Side-chain changes in a minibinder against a cyanobacterial response regulator

The starting design was a helical minibinder of 63 residues, modelled with its first and third helices lying against a response regulator from Cyanophyceae. All structures and binding effects described here were predicted by computation, and none was measured experimentally.

Target sequence: MILILENDPAFRKSLTTWLVLEGFSVQAAGDGITGLQLIQSQHPDAVICDLDLPKLNGLDVLKALRQNASVADTAFLLMSSNPNDKMRCQAQKLGANGFLEKRRMWNQLSLILKSCLSNQS

Starting binder sequence: MLIRRLRRELQRKLAKVSTHEDKLRVIDEFFRQALREAPRGQKARVRLIKKVVEKFINYEFAN

Backbone model:
Amino acid sequence: MILILENDPAFRKSLTTWLVLEGFSVQAAGDGITGLQLIQSQHPDAVICDLDLPKLNGLDVLKALRQNASVADTAFLLMSSNPNDKMRCQAQKLGANGFLEKRRMWNQLSLILKSCLSNQS
Amino acid sequence: MLIRRLRRELQRKLAKVSTHEDKLRVIDEFFRQALREAPRGQKARVRLIKKVVEKFINYEFAN
């Protein structure tokens, strides 16, 4: 199951539909607090999380996830509309499995997810 | 399988043009042909794929 954390309802729906069409099981949430609750209760195989997320931003979600032993190994992909090298470096330092450009990632996303998940097939 | 093949073929065509208008034109022509060729049971799925591709392209060029 893939968990999408994205506050924009239109992008959240489009990304969900795309991954369902690609054969993934998907859940979604619009904020970081709901996102953490779902991570802890559902134990997703991967999380795709917007950096700009209300209540808890994507970096805060990542920090909390990595500090919780029950979910610390969850595959975590950050996404941003305007990525830069500083953001990429910070995401890597915090243990993100990838950092994606939201506007251009859609057609590569299934391959990226399969690569992140292939260790445990 | 259907979405992976359509995605690969469409990506090659989209890579040849750069403007929002040209990309939408490529999408329309590509999916017109894909709908003609799709088996009856797959046409609704092809239409959904087209809609989502259009939304991502519109998002790519949004301010």
């Amino acid at each position: 199951m893939i968990l999408i954390l994205e506050n924009d309802p239109a992008f959240r729906k489009s990304l969900t539909t795309w991954l369902v069409l690609e054969g993934f099981s998907v859940q979604a949430a619009g904020d970081g607090i709901t996102g953490l609750q779902l991570i802890q209760s559902q134990h997703p195989d991967a999380v795709i999380c917007d950096l700009d997320l209300p209540k808890l931003n994507g970096l805060d979600v990542l920090k909390a996830l990595r500090q919780n032993a029950s979910v610390a190994d969850t595959a975590f992909l950050l996404m941003s509309s305007n990525p830069n090298d500083k953001m990429r470096c910070q995401a890597q330092k915090l243990g993100a499995n990838g950092f994606l450009e939201k506007r251009r990632m859609w057609n590569q996303l299934s391959l990226i997810l399969k690569s992140c998940l292939s260790n445990q097939s | 399988m259907l979405i992976r093949r359509l995605r690969r073929e469409l990506q090659r065509k989209l890579a040849k043009v750069s403007t929002h208008e040209d990309k939408l034109r490529v999408i329309d022509e590509f999916f017109r042909q894909a709908l003609r060729e799709a088996p009856r049971g797959q046409k609704a799925r092809v239409r959904l794929i087209k809609k989502v591709v259009e939304k991502f392209i519109n998002y790519e060029f949004a301010n």

Along binder helix 3, Arg45, Leu48, Ile49, Val52, Val53 and Phe56 covered a largely nonpolar target surface that included Phe11, Leu15, Trp18, Leu21 and Trp106, while binder Tyr59 reached the adjoining loops. From helix 1, Ile3 and Arg7 met target Trp18 and Glu22. Each variant was made from, and compared with, the best design at that point, called the current lead.

Ile57→Glu, in helix 3, was predicted to weaken binding. The isoleucine had only grazed target Trp106, and the variant could not be placed reliably on the target. A carboxylate may have been poorly suited to the edge of a nonpolar patch, where it would have to give up some water.

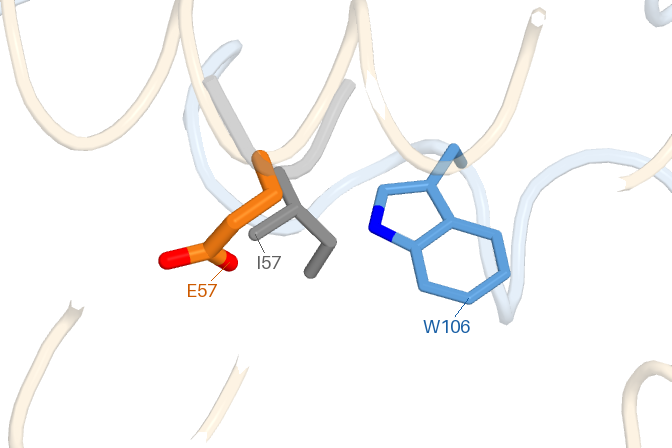
Ile57→Glu beside target Trp106, with the old side chain in gray, the new one in orange and the target residue in blue. These views use one predicted model apiece and draw its polar contacts as dashes; only those that persist from model to model count as bonds in the text.

Phe56→Ala and Glu60→Asp, made together in helix 3, came out far behind in the prediction. Phe56 had nestled among target Phe11, Ser14, Leu15, Trp18 and Trp106, whereas Glu60 had hardly reached target Arg103 and Trp106. No dependable binding mode emerged. Loss of the aromatic ring was the likelier cause, although the mutations were not separated.

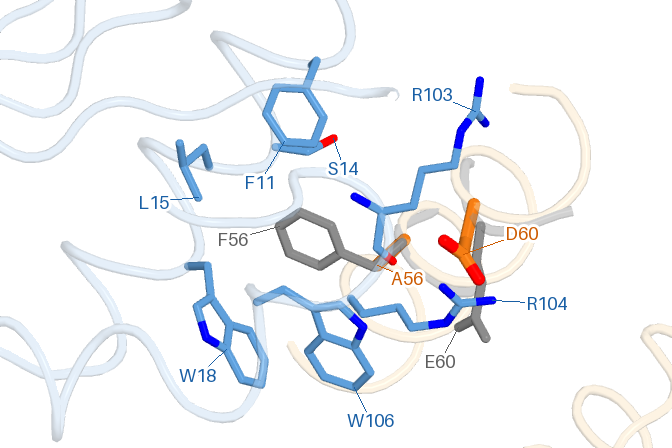
Phe56→Ala and Glu60→Asp laid onto the earlier pose, near target Phe11, Trp18, Arg103 and Trp106.

With Arg45→Met in helix 3, predicted affinity was much lower. The arginine had rested against target Leu21 and hydrogen-bonded to its backbone. A methionine side chain cannot donate such a bond, but the variant's position on the target was too uncertain to establish this as the cause.

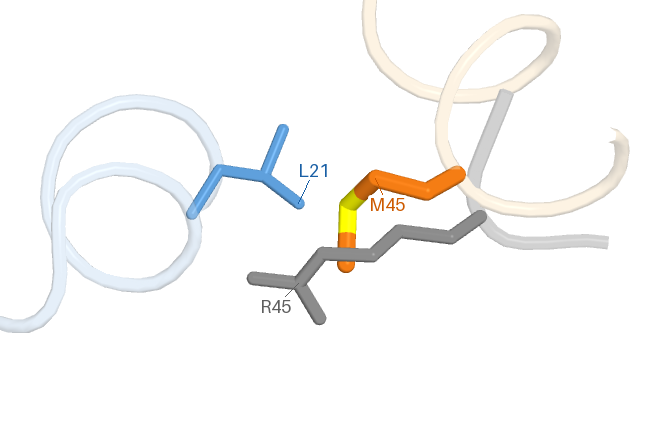
Arg45→Met next to target Leu21.

Leu48→Gln, a turn further along, left predicted binding essentially unchanged and was not kept. Glutamine lay against target Thr17 and Leu21 as leucine had, suggesting that the site tolerated a polar group. Binder Arg45 also lost its hold on target Leu21 at no net cost, which argued against its hydrogen bond being indispensable.

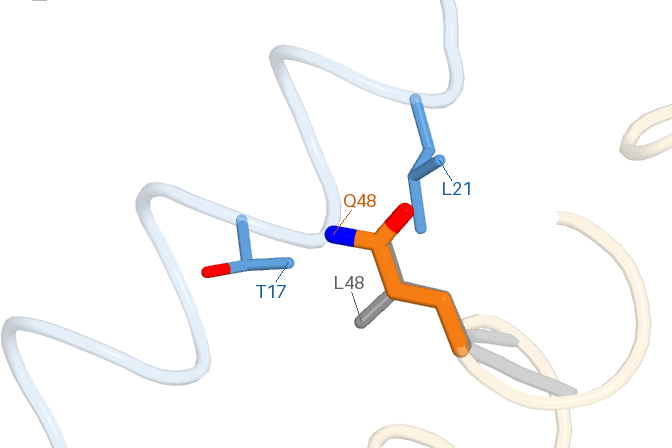
Leu48→Gln with target Thr17 and Leu21.

The Phe56→Arg variant was predicted to bind far more weakly. The phenyl ring had occupied the hollow lined by target Phe11, Leu15, Trp18 and Trp106, and with arginine there the complex had no well-defined arrangement. This single mutation showed that the position mattered in itself, probably because the hollow suited a hydrophobic ring and offered little compensation for a buried charge.

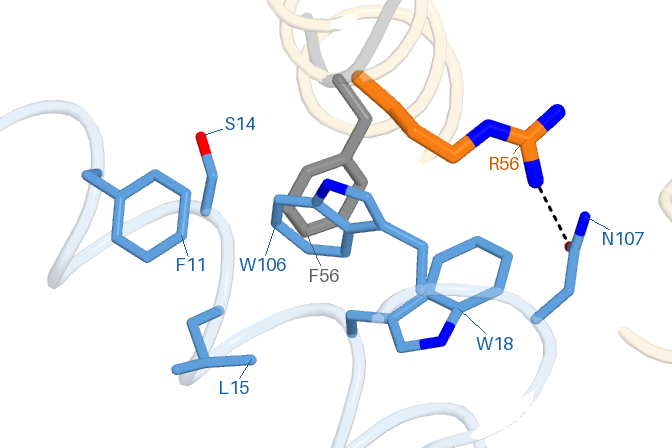
Phe56→Arg among target Phe11, Ser14, Leu15, Trp18, Trp106 and Asn107.

Combining Arg7→Pro in helix 1 with Ala62→Val in the C-terminal loop sharply reduced predicted binding. Arg7 had formed a salt bridge with target Glu22, hydrogen-bonded to target Asn107 and Ser110, and leaned on target Trp18. Ala62 had bonded through its backbone to target Arg103. The variant found no convincing placement. Proline would remove the arginine's polar interactions and could distort the helix, though a contribution from valine could not be excluded.

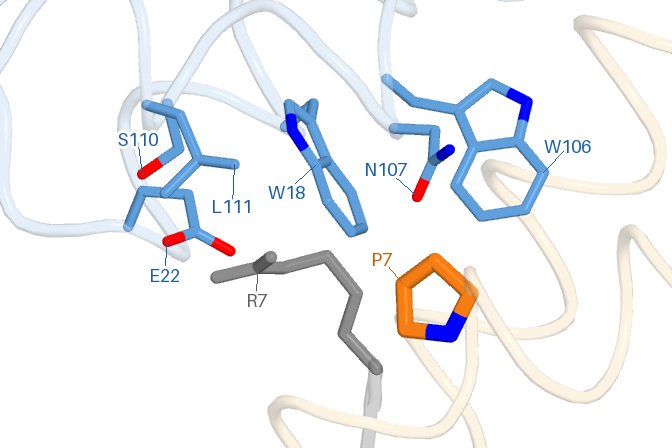
Arg7→Pro near target Trp18, Glu22, Trp106, Asn107 and Ser110.

Arg40→Glu, in helix 3, improved predicted binding and gave a new current lead. Neither residue kept up any contact with the target, but binder Arg4 gained a salt bridge to target Glu22. Reversing a charge on this strongly positive binder may have acted indirectly, since nothing at the site itself explained the gain.

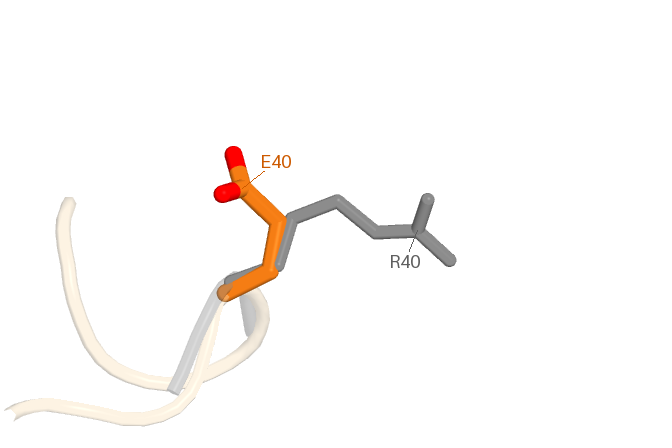
Arg40→Glu, with no target residue near enough to be drawn.

Met1→Ser at the N-terminus and Lys55→Phe in helix 3 together came out ahead in the prediction, and both were carried forward. Position 1 had no lasting target contact in either form. Lys55 had merely brushed target Ser14, whereas phenylalanine covered target Ala10, Phe11 and Ser14, a plausible but unisolated source of the gain. Elsewhere, binder Arg7 traded target Asn107 for Trp106, which binder Gln11 also reached. Binder Phe56 added target Met105, and binder Val53 lost target Trp18.

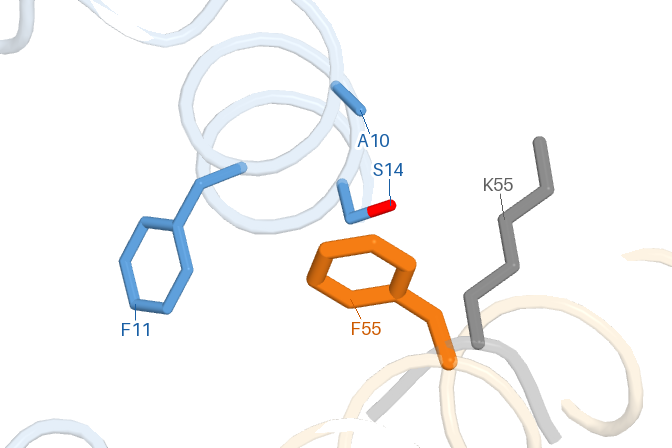
Lys55→Phe with target Ala10, Phe11 and Ser14.

Predicted affinity was lower after Arg7→Gly. In the current lead, the arginine had paired with target Glu22 and lain against target Trp106; glycine lost the salt bridge and scarcely met the tryptophan. Both replacements at this position were consistent with a need for a long, positive side chain, although glycine, like proline, can also destabilize a helix.

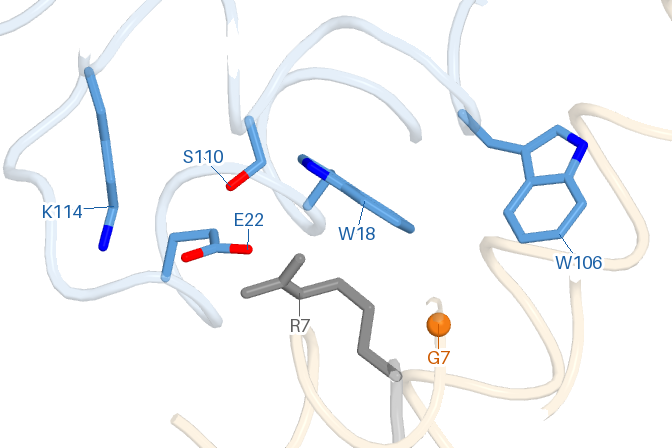
Arg7→Gly near target Trp18, Glu22, Trp106, Ser110 and Lys114.

The helix 3 pair Ile49→Phe and Val52→Asp was predicted to weaken binding greatly. Ile49 had contacted target Leu21, and Val52 had sat on target Thr17 and Trp18. In the variant the binder shifted, with Asp52 forming a salt bridge to target Lys13 and Phe49 only skimming target Thr17. New contacts arose elsewhere, but binder Arg7 lost target Glu22 and Trp106. The aspartate may have favored a charged partner over its nonpolar seat, though this pair alone could not assign responsibility.

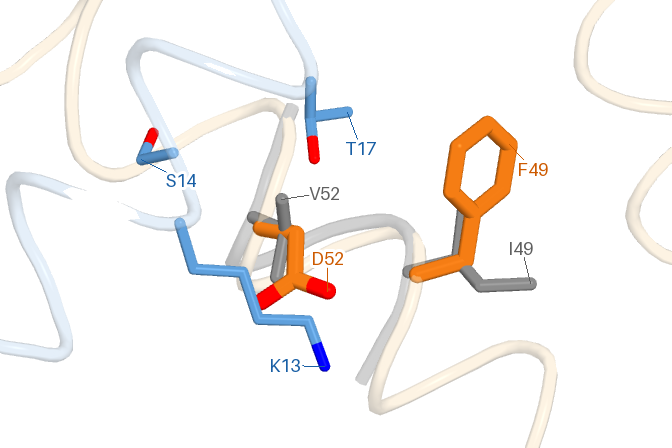
Val52→Asp and Ile49→Phe near target Lys13, Ser14 and Thr17, with the old binder laid onto the new pose.

Tyr59→Asn, near the end of helix 3, reduced predicted binding. Tyrosine had spanned target Phe11, Lys102 and Arg103 and hydrogen-bonded to target Ser81. Asparagine retained only Phe11, and its short, polar side chain was presumably a poor partner for that ring.

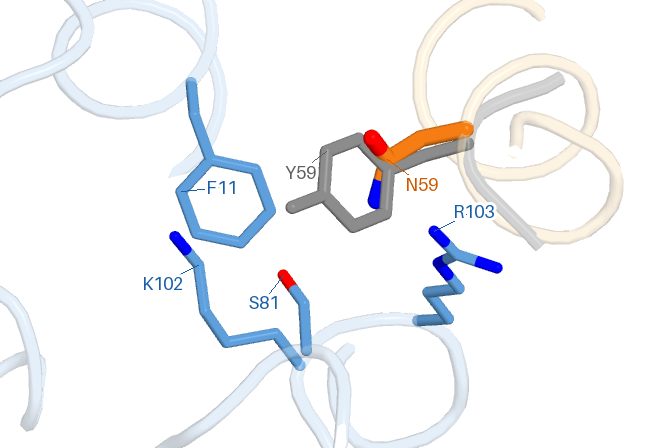
Tyr59→Asn with target Phe11, Ser81, Lys102 and Arg103.

A variant carrying Val53→Trp and Tyr59→Leu fell far behind the current lead in the prediction. Val53 had abutted target Trp106, and Tyr59 had bridged target Phe11 and the neighboring loops. Tryptophan may have crowded the first site, and leucine lacked the hydroxyl used at the second. With both changed and no trustworthy model of the complex, their effects could not be distinguished.

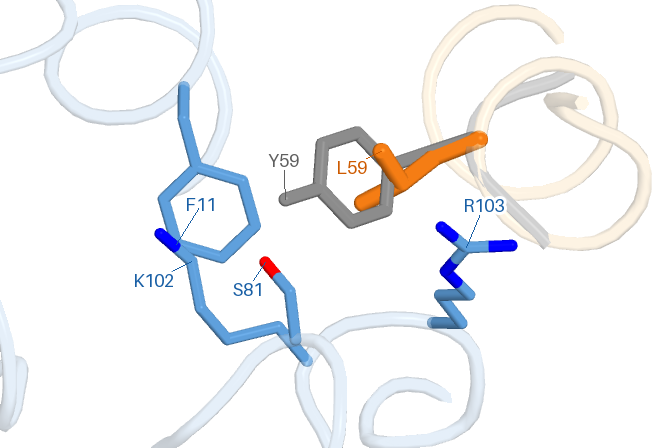
Tyr59→Leu beside target Phe11, Ser81, Lys102 and Arg103.

Ile49→Phe on its own was predicted to strengthen binding greatly and joined the current lead. Phenylalanine preserved the contact with target Leu21 and extended to target Trp106, apparently filling nonpolar space between them. Binder Arg4 also gained a hydrogen bond to the backbone of target Glu22. The earlier loss with this mutation therefore pointed to Val52→Asp, either alone or through the combination, and showed how pairing can conceal a useful change.

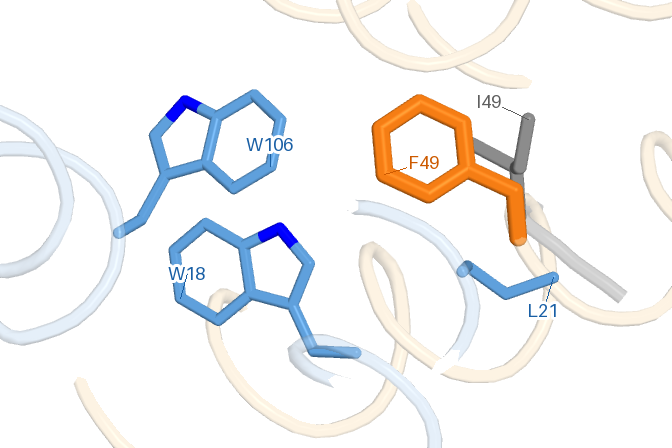
Ile49→Phe among target Trp18, Leu21 and Trp106.

Predicted binding was about the same with Arg45→Phe, so arginine stayed. The ring maintained packing against target Leu21 without the backbone hydrogen bond, again suggesting that the bond was dispensable. The contacts did not explain why methionine had fared so much worse, although it had been tried in an earlier design.

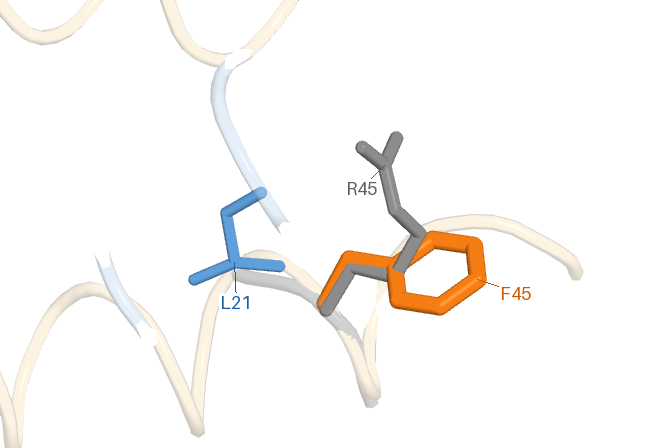
Arg45→Phe next to target Leu21.

Glu9→Arg, in helix 1, made no appreciable difference to predicted affinity and was not adopted. Neither side chain engaged the target consistently. Unlike Arg40→Glu, this charge reversal outside the interface brought no evident benefit.

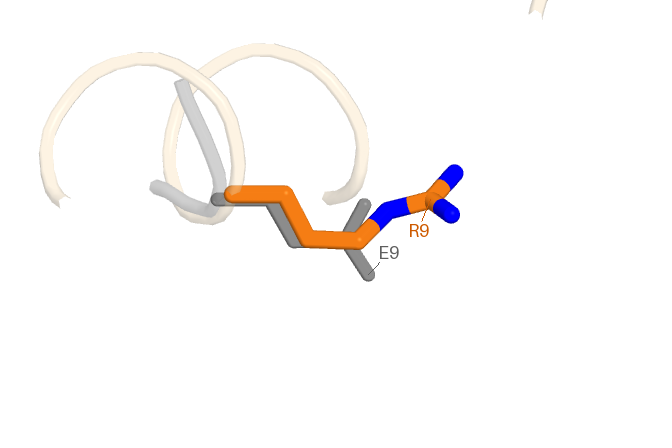
Glu9→Arg, with no target residue within drawing range.

Leu14→Val in helix 1, together with Tyr59→Met, came out level in the prediction, leaving the current lead in place. Valine largely withdrew from target Trp106, methionine kept only target Phe11, and binder Glu60 lost its packing against target Arg103. Asparagine at position 59 had given up the same contacts as methionine with a poorer result. Methionine's greater hydrophobicity or helix preference might explain the difference, but the accompanying mutation and changed background limited the comparison.

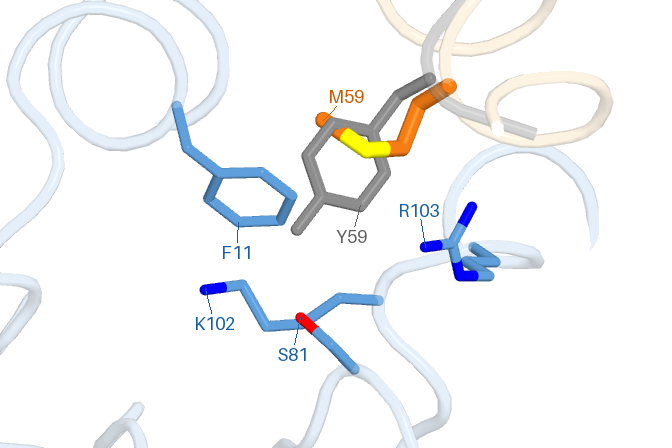
Tyr59→Met with target Phe11, Ser81, Lys102 and Arg103.

The Val53→Ile variant was predicted to bind more weakly. Both residues touched target Trp106, so the contacts offered no direct explanation. Taken with the variant containing Val53→Trp, the result suggested a snug site with little room even for one more carbon.

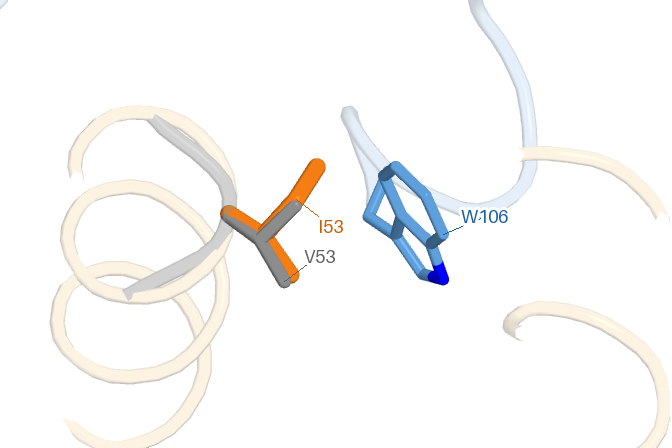
Val53→Ile against target Trp106.

The best design overall carried Met1→Ser, Arg40→Glu, Ile49→Phe and Lys55→Phe. It was predicted to bind far more tightly than the starting design, and its interface was modelled with confidence.

Final binder sequence: SLIRRLRRELQRKLAKVSTHEDKLRVIDEFFRQALREAPEGQKARVRLFKKVVEFFINYEFAN

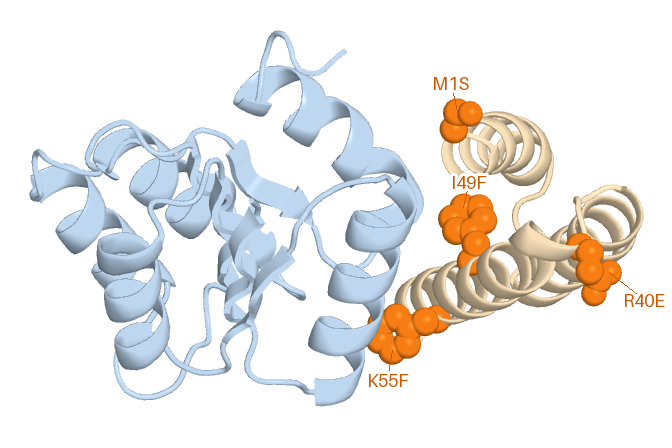
The whole final complex, with the target in pale blue, the binder in pale orange and the side chains that differ from the start as orange spheres.

The predictions favored a helix presenting aromatic rings to the target's nonpolar face: binder Phe56 among target Phe11, Leu15, Trp18 and Met105, binder Phe49 between target Leu21 and Trp106, and probably binder Phe55 over target Ala10 and Phe11. Between these rings, they favored compact hydrophobic residues, with valine at positions 52 and 53. On helix 1, long, positive Arg4 and Arg7 paired with target Glu22, while binder Leu10, Gln11 and Leu14 helped enclose target Trp106. Position 59 accommodated tyrosine, and apparently methionine, better than asparagine, and glutamate was preferred to arginine at position 40, away from the interface.

The changes to avoid, by the same predictions, were charge at positions 56 and 57 and probably 52, extra bulk at 53, helix-breaking residues in place of Arg7, and, for unclear reasons, methionine at 45. The rim near target Leu21 was otherwise more forgiving, accepting glutamine at binder position 48 or phenylalanine at 45 with little change in predicted binding.